# Binder design against DHNA-CoA hydrolase: the exposed strand and its surroundings

## The surface being covered

The binder lies along an exposed strand of the target and reaches a neighbouring helix on one side and the chain's first residues on the other. The surface is mostly apolar, with a few charged side chains around its rim. The target is 1,4-dihydroxy-2-naphthoyl-CoA hydrolase, a bacterial enzyme of vitamin K biosynthesis. No binding has been measured here: the structures and the outcomes alike come from a structure prediction model.

Target sequence: MKVVLQEQKEYEFTYKLEAQIGHLNYSGHIGHDAVIAMVWEARVHLFRLLGLTELDLGDGETGIIMSDLVVTFKEEAFLFEEVTVESHVGEISGTRFRLFHRISKAGRPIALMETGFAAFNYNRRKTAPIPKTFLKALEEYKGSR

Starting binder, 69 residues: SVVEIDLTIHLPQGRIRARAEADEDGKSYVAEREDDNIQVPAEAEFDDGDLVVVIHIFDKDVIALLDDN

Predicted structure:
């Protein structure tokens, strides 16, 4: 396996949270699973900022499915440390897009992550074109920064 | 020494488990299915001291989550 994640030139979404007791592993440190969970919180918040959800990209019938997750764990964090999850939406095609994340504490990356997604109609159980409502919401968010 | 990775991926329809092992002196790979029906293959290795994990989620696994409802 030869995979190297790259930091992006920009991250248009930022979400901050403190490491909490529910993020700890037995040793008292934030475990690998907690990083995945913190990114999930950031992703839900990203969609909320766009006025959308993971089940509805704005057309009432199309949500997302995850096709892959790639993560590089660099450093651990500790209870009560502030963690920042920066997110970038990229590699947008007709049915697919990718999220790029940089997870950091005190200005230092603790992880990099990429998640691949396809637009998906859950009722038809098939991939679908990315709704124009998603693309419009994203463009309006970028223009209002 | 071997580092075990056990990750939970939350999707709107449910959860997927991904498990792998990585040896600090080299790399190892574990793709396994357990009694829970929604475990997906994962790969893990150390690259210059960083732990890298790759998880692939196929449409059939997403559809299986839907059928579990």

In the starting design, the binder's strand 5 pairs backbone to backbone with the target's strand, L51 with F73, V53 with V71, I55 with L69 and I57 with S67. The binder's strand 1 and the loop after it face the target's helix residues H32, D33, I36 and W40. Its helix 1 sits near the target's I65, Y122 and R125, and its strand 4 lies by M1.

## The loop after strand 1, and the helix

The first design changes L11P/L66V. In the starting binder, L11 sits in the loop and packs against the target's M66, while L66, on helix 1, rests on Y122 and R125. Introducing L11P/L66V is predicted to raise binding to the target, and the pair becomes the current lead. P11 still covers M66, V66 keeps only a light touch on R125, and the neighbouring P12 gains I64 and F117. Proline is rigid and may steady the loop, but the two changes are not separated.

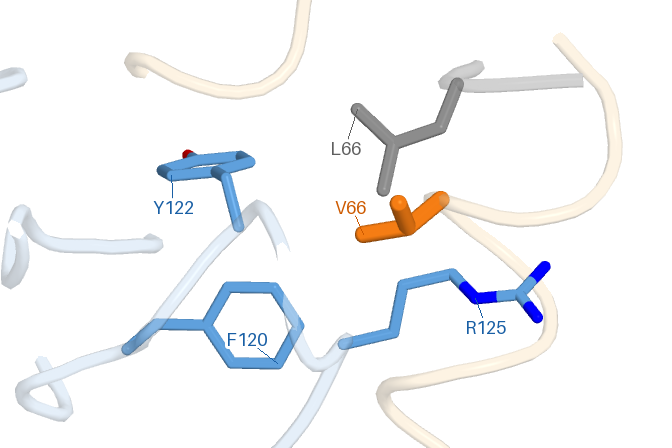
L66V up close, with the old side chain in gray, the new one in orange and the target's F120, Y122 and R125 in blue. Throughout, dashed lines are the polar contacts of just the one model drawn; the text follows the consensus of the predictions, so the two can differ.

The next design changes R33V, in a binder loop where R33 has no lasting contact with the target. R33V is likely a severe setback, the model suggests, and the lead stands. The model no longer finds a placement it trusts for the binder. With no contact at R33 to lose, the interface doesn't explain why.

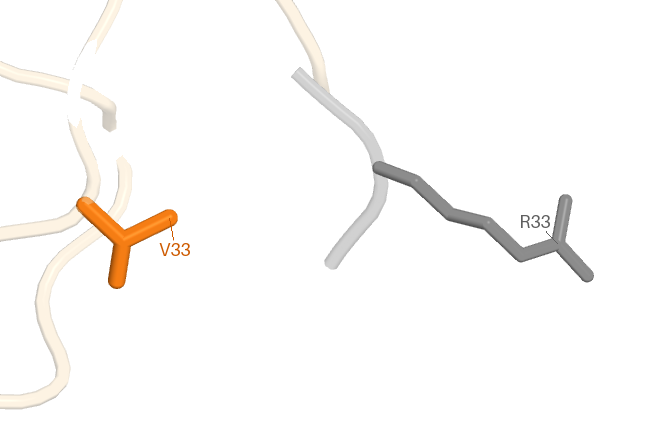
R33V, with the variant laid onto the earlier design's pose; no target residue is close enough to be drawn.

H10M comes next. H10 packs against the target's W40, and its backbone hydrogen-bonds to R43. With H10M in place, predicted binding falls sharply, so H10 stays. M10 still covers W40 and adds E54 and L55, but the backbone bond to R43 is gone. Methionine also lacks the aromatic ring that histidine sets against W40, which may matter more than the added contacts.

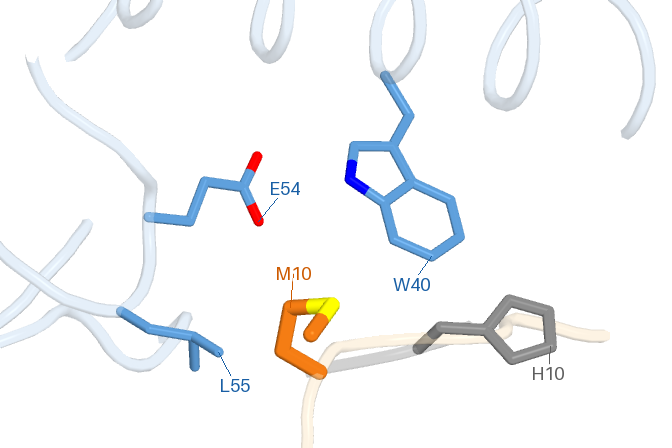
H10M beside the target's W40, E54 and L55, with the old binder laid onto the new pose.

I9L/Q13K then changes both ends of this stretch. I9 packs on the target's I36 and L69; Q13 lies against I65, and its side chain hydrogen-bonds to the backbone of M66. Introducing I9L/Q13K is predicted to lower binding to the target by a wide margin, and neither change is kept. No dependable pose comes out. Lysine brings a charge next to apolar I65, a possible cause, though I9L may share the blame.

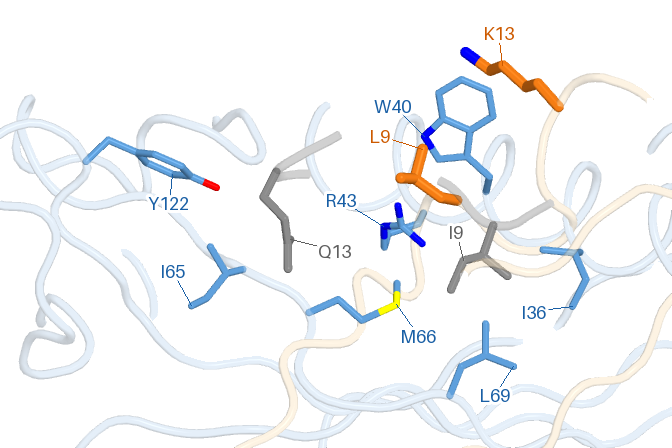
Q13K and I9L, with the variant laid onto the earlier design's pose, near the target's I36, W40, R43, I65, M66, L69 and Y122.

## The helix end and the F58 turn

D67Q alters helix 1 near the target's R125. In the current lead, D67 makes no steady contact. D67Q is likely a major setback by the model's estimate, and D67 remains. The binder's position becomes uncertain. Glutamine is neutral, so the likely loss is a negative charge close to a positive arginine, although the lead shows no firm contact between them.

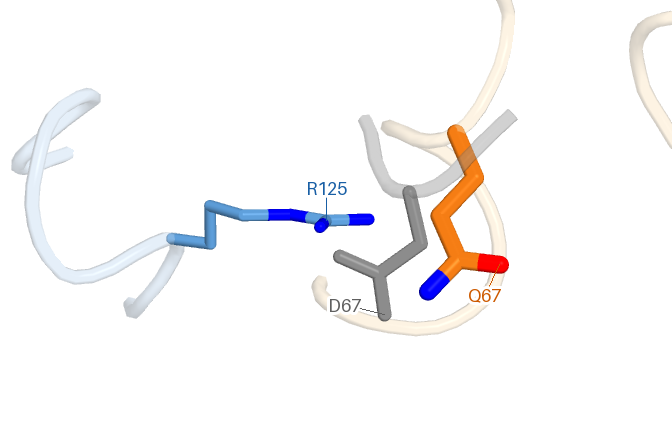
D67Q near the target's R125.

The next design pairs D47E/F58W. D47, on strand 4, forms a salt bridge with the target's K2. F58, in the loop after strand 5, packs over I65, M66 and S67 and shares a backbone-to-backbone hydrogen bond with S67. With D47E/F58W in place, predicted binding drops steeply, and the lead is unchanged. The model can't settle the complex. Glutamate keeps the charge at 47, so tryptophan's extra bulk at 58 is one suspect, but the pair doesn't isolate it.

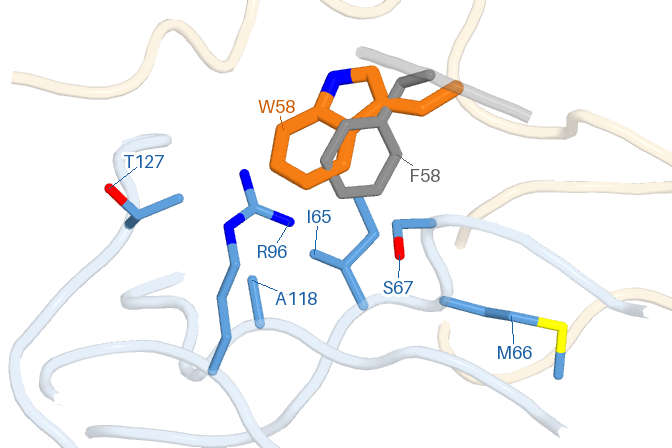
F58W near the target's I65, M66, S67, R96, A118 and T127.

L7F/D67S returns to strand 1 and the helix together. L7 packs on the target's H32, and D67 again starts without a steady contact. Introducing L7F/D67S is predicted to lower binding to the target, though less drastically than the previous pair, and both changes are dropped. F7 only grazes D33 and S67 only grazes R125, while the binder's I63 gains F120. Serine, like glutamine, removes the charge at 67, but the larger ring at 7 could equally be at fault.

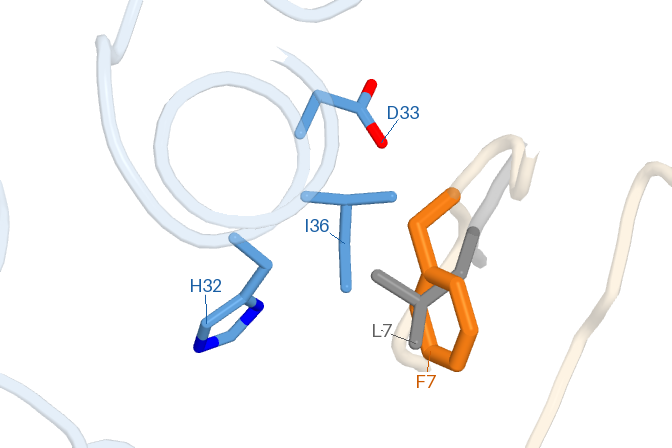
L7F near the target's H32, D33 and I36.

F58Q tests the turn by itself. F58 still has its contacts with I65, M66 and S67. F58Q is likely a heavy setback in the model's view, and F58 is retained. Again no trustworthy pose emerges. Glutamine gives up the apolar ring that covers I65 and M66, a plausible reason here.

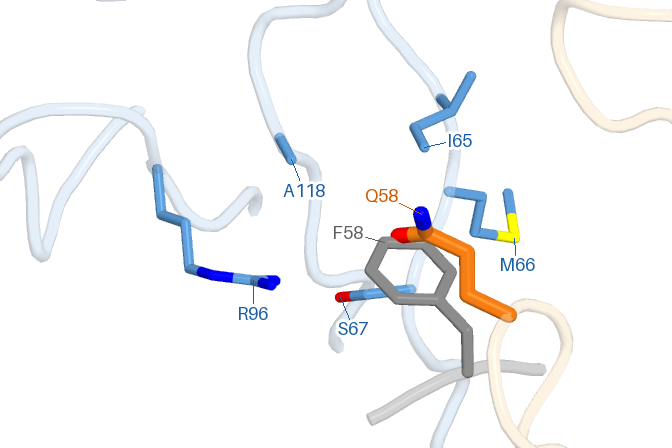
F58Q near the target's I65, M66, S67, R96 and A118.

## Strand 1 and its loop again

T8S/P11L works on strand 1 and restores the starting leucine at 11. T8 hydrogen-bonds to the target's D33 through its backbone, and P11 packs on M66. With T8S/P11L in place, predicted binding falls, and the lead keeps T8 and P11. L11 still covers M66, but S8 loses its bond to D33, H10 loses its backbone bond to R43, and P12 lets go of F117. Those losses may outweigh new contacts elsewhere; which change causes them is unclear.

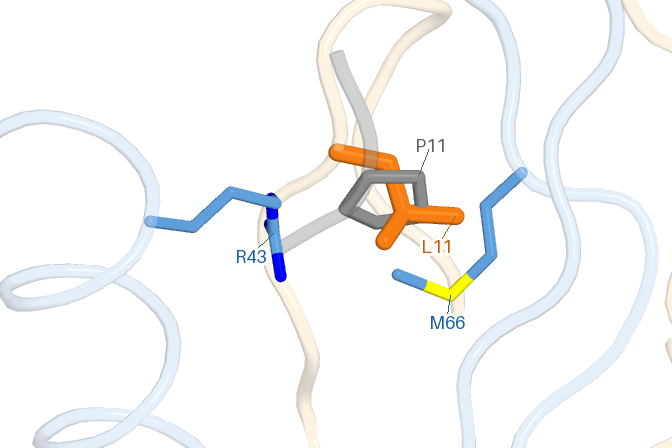
P11L near the target's R43 and M66.

H10N/P11L combines two loop positions. H10 packs on W40 and bonds to R43 through its backbone; P11 covers M66. Introducing H10N/P11L is predicted to lower binding to the target, so neither is carried forward. N10 still meets W40 and L11 still meets M66, yet the bond to R43 disappears and P12 loses I64 and F117. Asparagine, like methionine, has no aromatic ring for W40, though P11L may contribute.

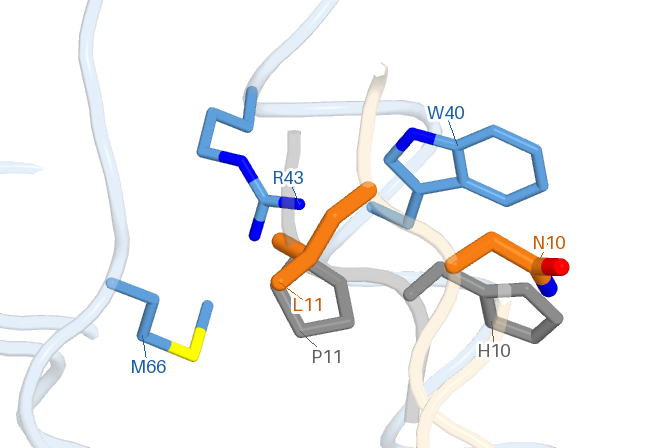
H10N and P11L near the target's W40, R43 and M66.

D6E/L7K changes neighbours on strand 1. D6 just reaches the target's D33, and L7 packs on H32. D6E/L7K is likely a serious setback, as modelled, and the lead stays put. The model loses confidence in the pose. Lysine replaces an apolar side chain with a charged one, which may suit this spot poorly, but D6E is not ruled out.

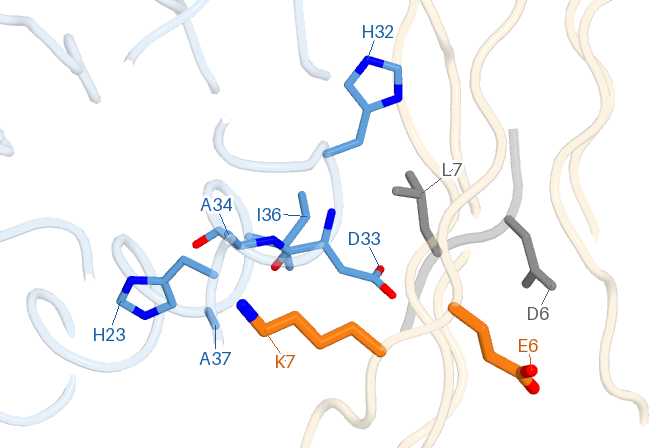
L7K and D6E, with the variant laid onto the earlier design's pose, near the target's H23, H32, D33, A34, I36 and A37.

P12E/V53I joins the loop to strand 5. P12 packs among the target's E54, I64, M66 and F117; V53 packs on V71 and pairs with it backbone to backbone. With P12E/V53I in place, predicted binding falls a long way, and both original residues stay. No reliable complex is found. Glutamate would bring a negative charge close to E54 and into largely apolar surroundings, a likely problem, though V53I is present too.

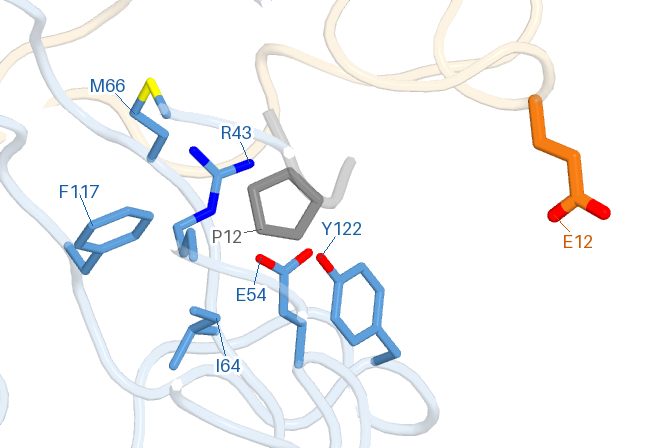
P12E, with the variant laid onto the earlier design's pose, near the target's R43, E54, I64, M66, F117 and Y122.

## The outer loop, strand 3 and back to strand 1

K27R changes a loop residue that lightly touches the target's M1. Introducing K27R is predicted to lower binding to the target substantially, and K27 stays. R27 has no steady contact, while L7 gains I36. Both side chains are positively charged, and losing so slight a touch hardly accounts for so large a drop.

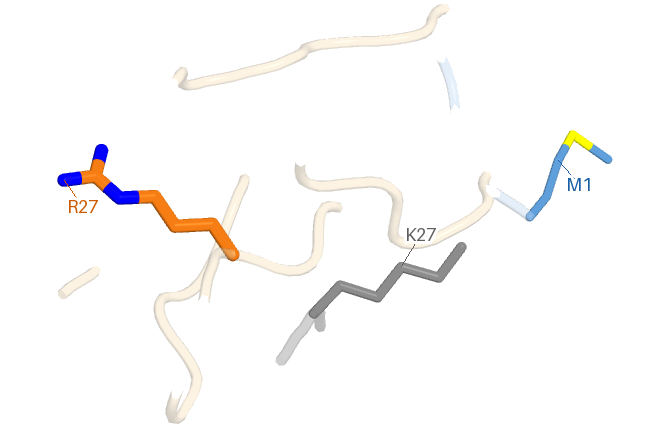
K27R near the target's M1.

V30P sits on strand 3, where V30 makes no steady contact with the target. V30P is likely an improvement, according to the model, and it joins L11P and L66V in the current lead. P30 doesn't reach the target either. Elsewhere, V66 now packs on Y122, while F58 gives up its contacts with I65, M66 and S67. The contacts don't account for the gain.

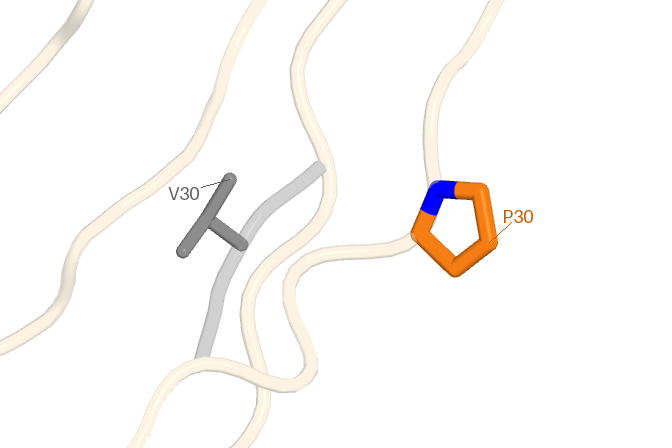
V30P, with the old binder laid onto the new pose; no target residue is close enough to be drawn.

H10N now stands alone on this lead. H10 still packs on W40, with its backbone bonded to R43. With H10N in place, predicted binding falls far below the lead, and histidine is kept. The model no longer commits to a pose. The missing aromatic ring again fits the result, this time without a second change.

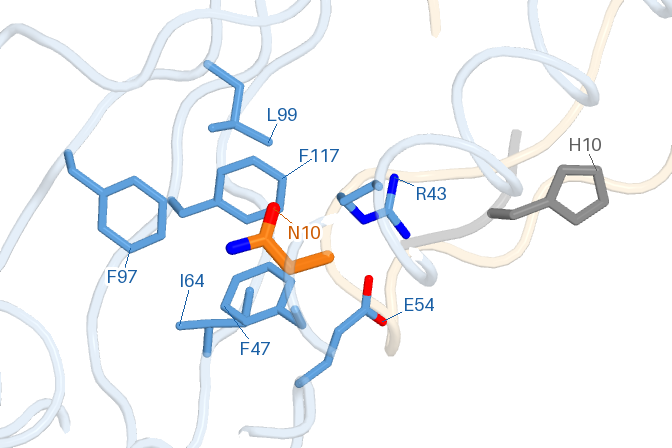
H10N, with the variant laid onto the earlier design's pose, near the target's R43, F47, E54, I64, F97, L99 and F117.

L7F is likewise tried alone. L7 packs on H32 in the lead. Introducing L7F is predicted to lower binding to the target severely, so L7 remains. F7 reaches D33 and I36, but T8 loses its backbone bond to D33, V62 loses I65 and V66 loses Y122. The larger ring may disturb the contacts around it.

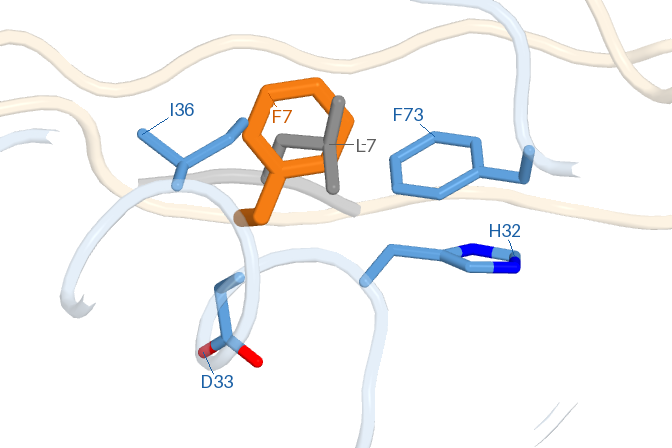
L7F near the target's H32, D33, I36 and F73.

## What this target wants from a binder

The best design overall is the starting binder with L11P/V30P/L66V, and its predicted binding is far better than the start's.

Final binder: SVVEIDLTIHPPQGRIRARAEADEDGKSYPAEREDDNIQVPAEAEFDDGDLVVVIHIFDKDVIALVDDN

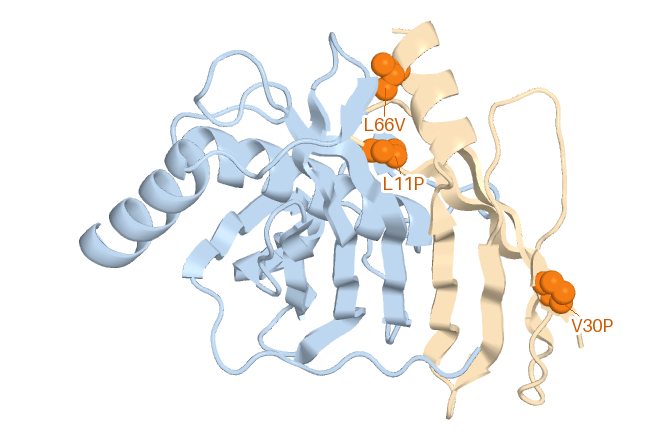
The whole final complex, with the target in pale blue, the binder in pale orange and the side chains that differ from the start as orange spheres.

The predictions favor a binder strand that pairs with the target's strand from S67 to F73, as L51, V53, I55 and I57 do throughout. That pairing is barely tested, since V53I appears only beside P12E.

Next to the target's helix, they favor leucine at 7: phenylalanine does badly even alone, and lysine does badly alongside D6E. At 10 they favor histidine against W40, as neither methionine nor asparagine replaces it. In the loop, proline at 11 looks helpful, but it arrives with L66V and is reversed only alongside other changes. Position 12 seems to want an apolar residue, and 13 a neutral polar one that can bond to the backbone of M66; the evidence against a charge at either comes from paired changes.

On the helix, a negative charge at 67 is favored near R125, and the final model shows that salt bridge. F58Q argues for keeping phenylalanine at 58, though F58 was tested only before V30P, after which its listed contacts disappear.

Finally, positions with little or no contact still deserve care. R33V and K27R are predicted to cost a great deal and V30P to help, all for reasons the interface doesn't show.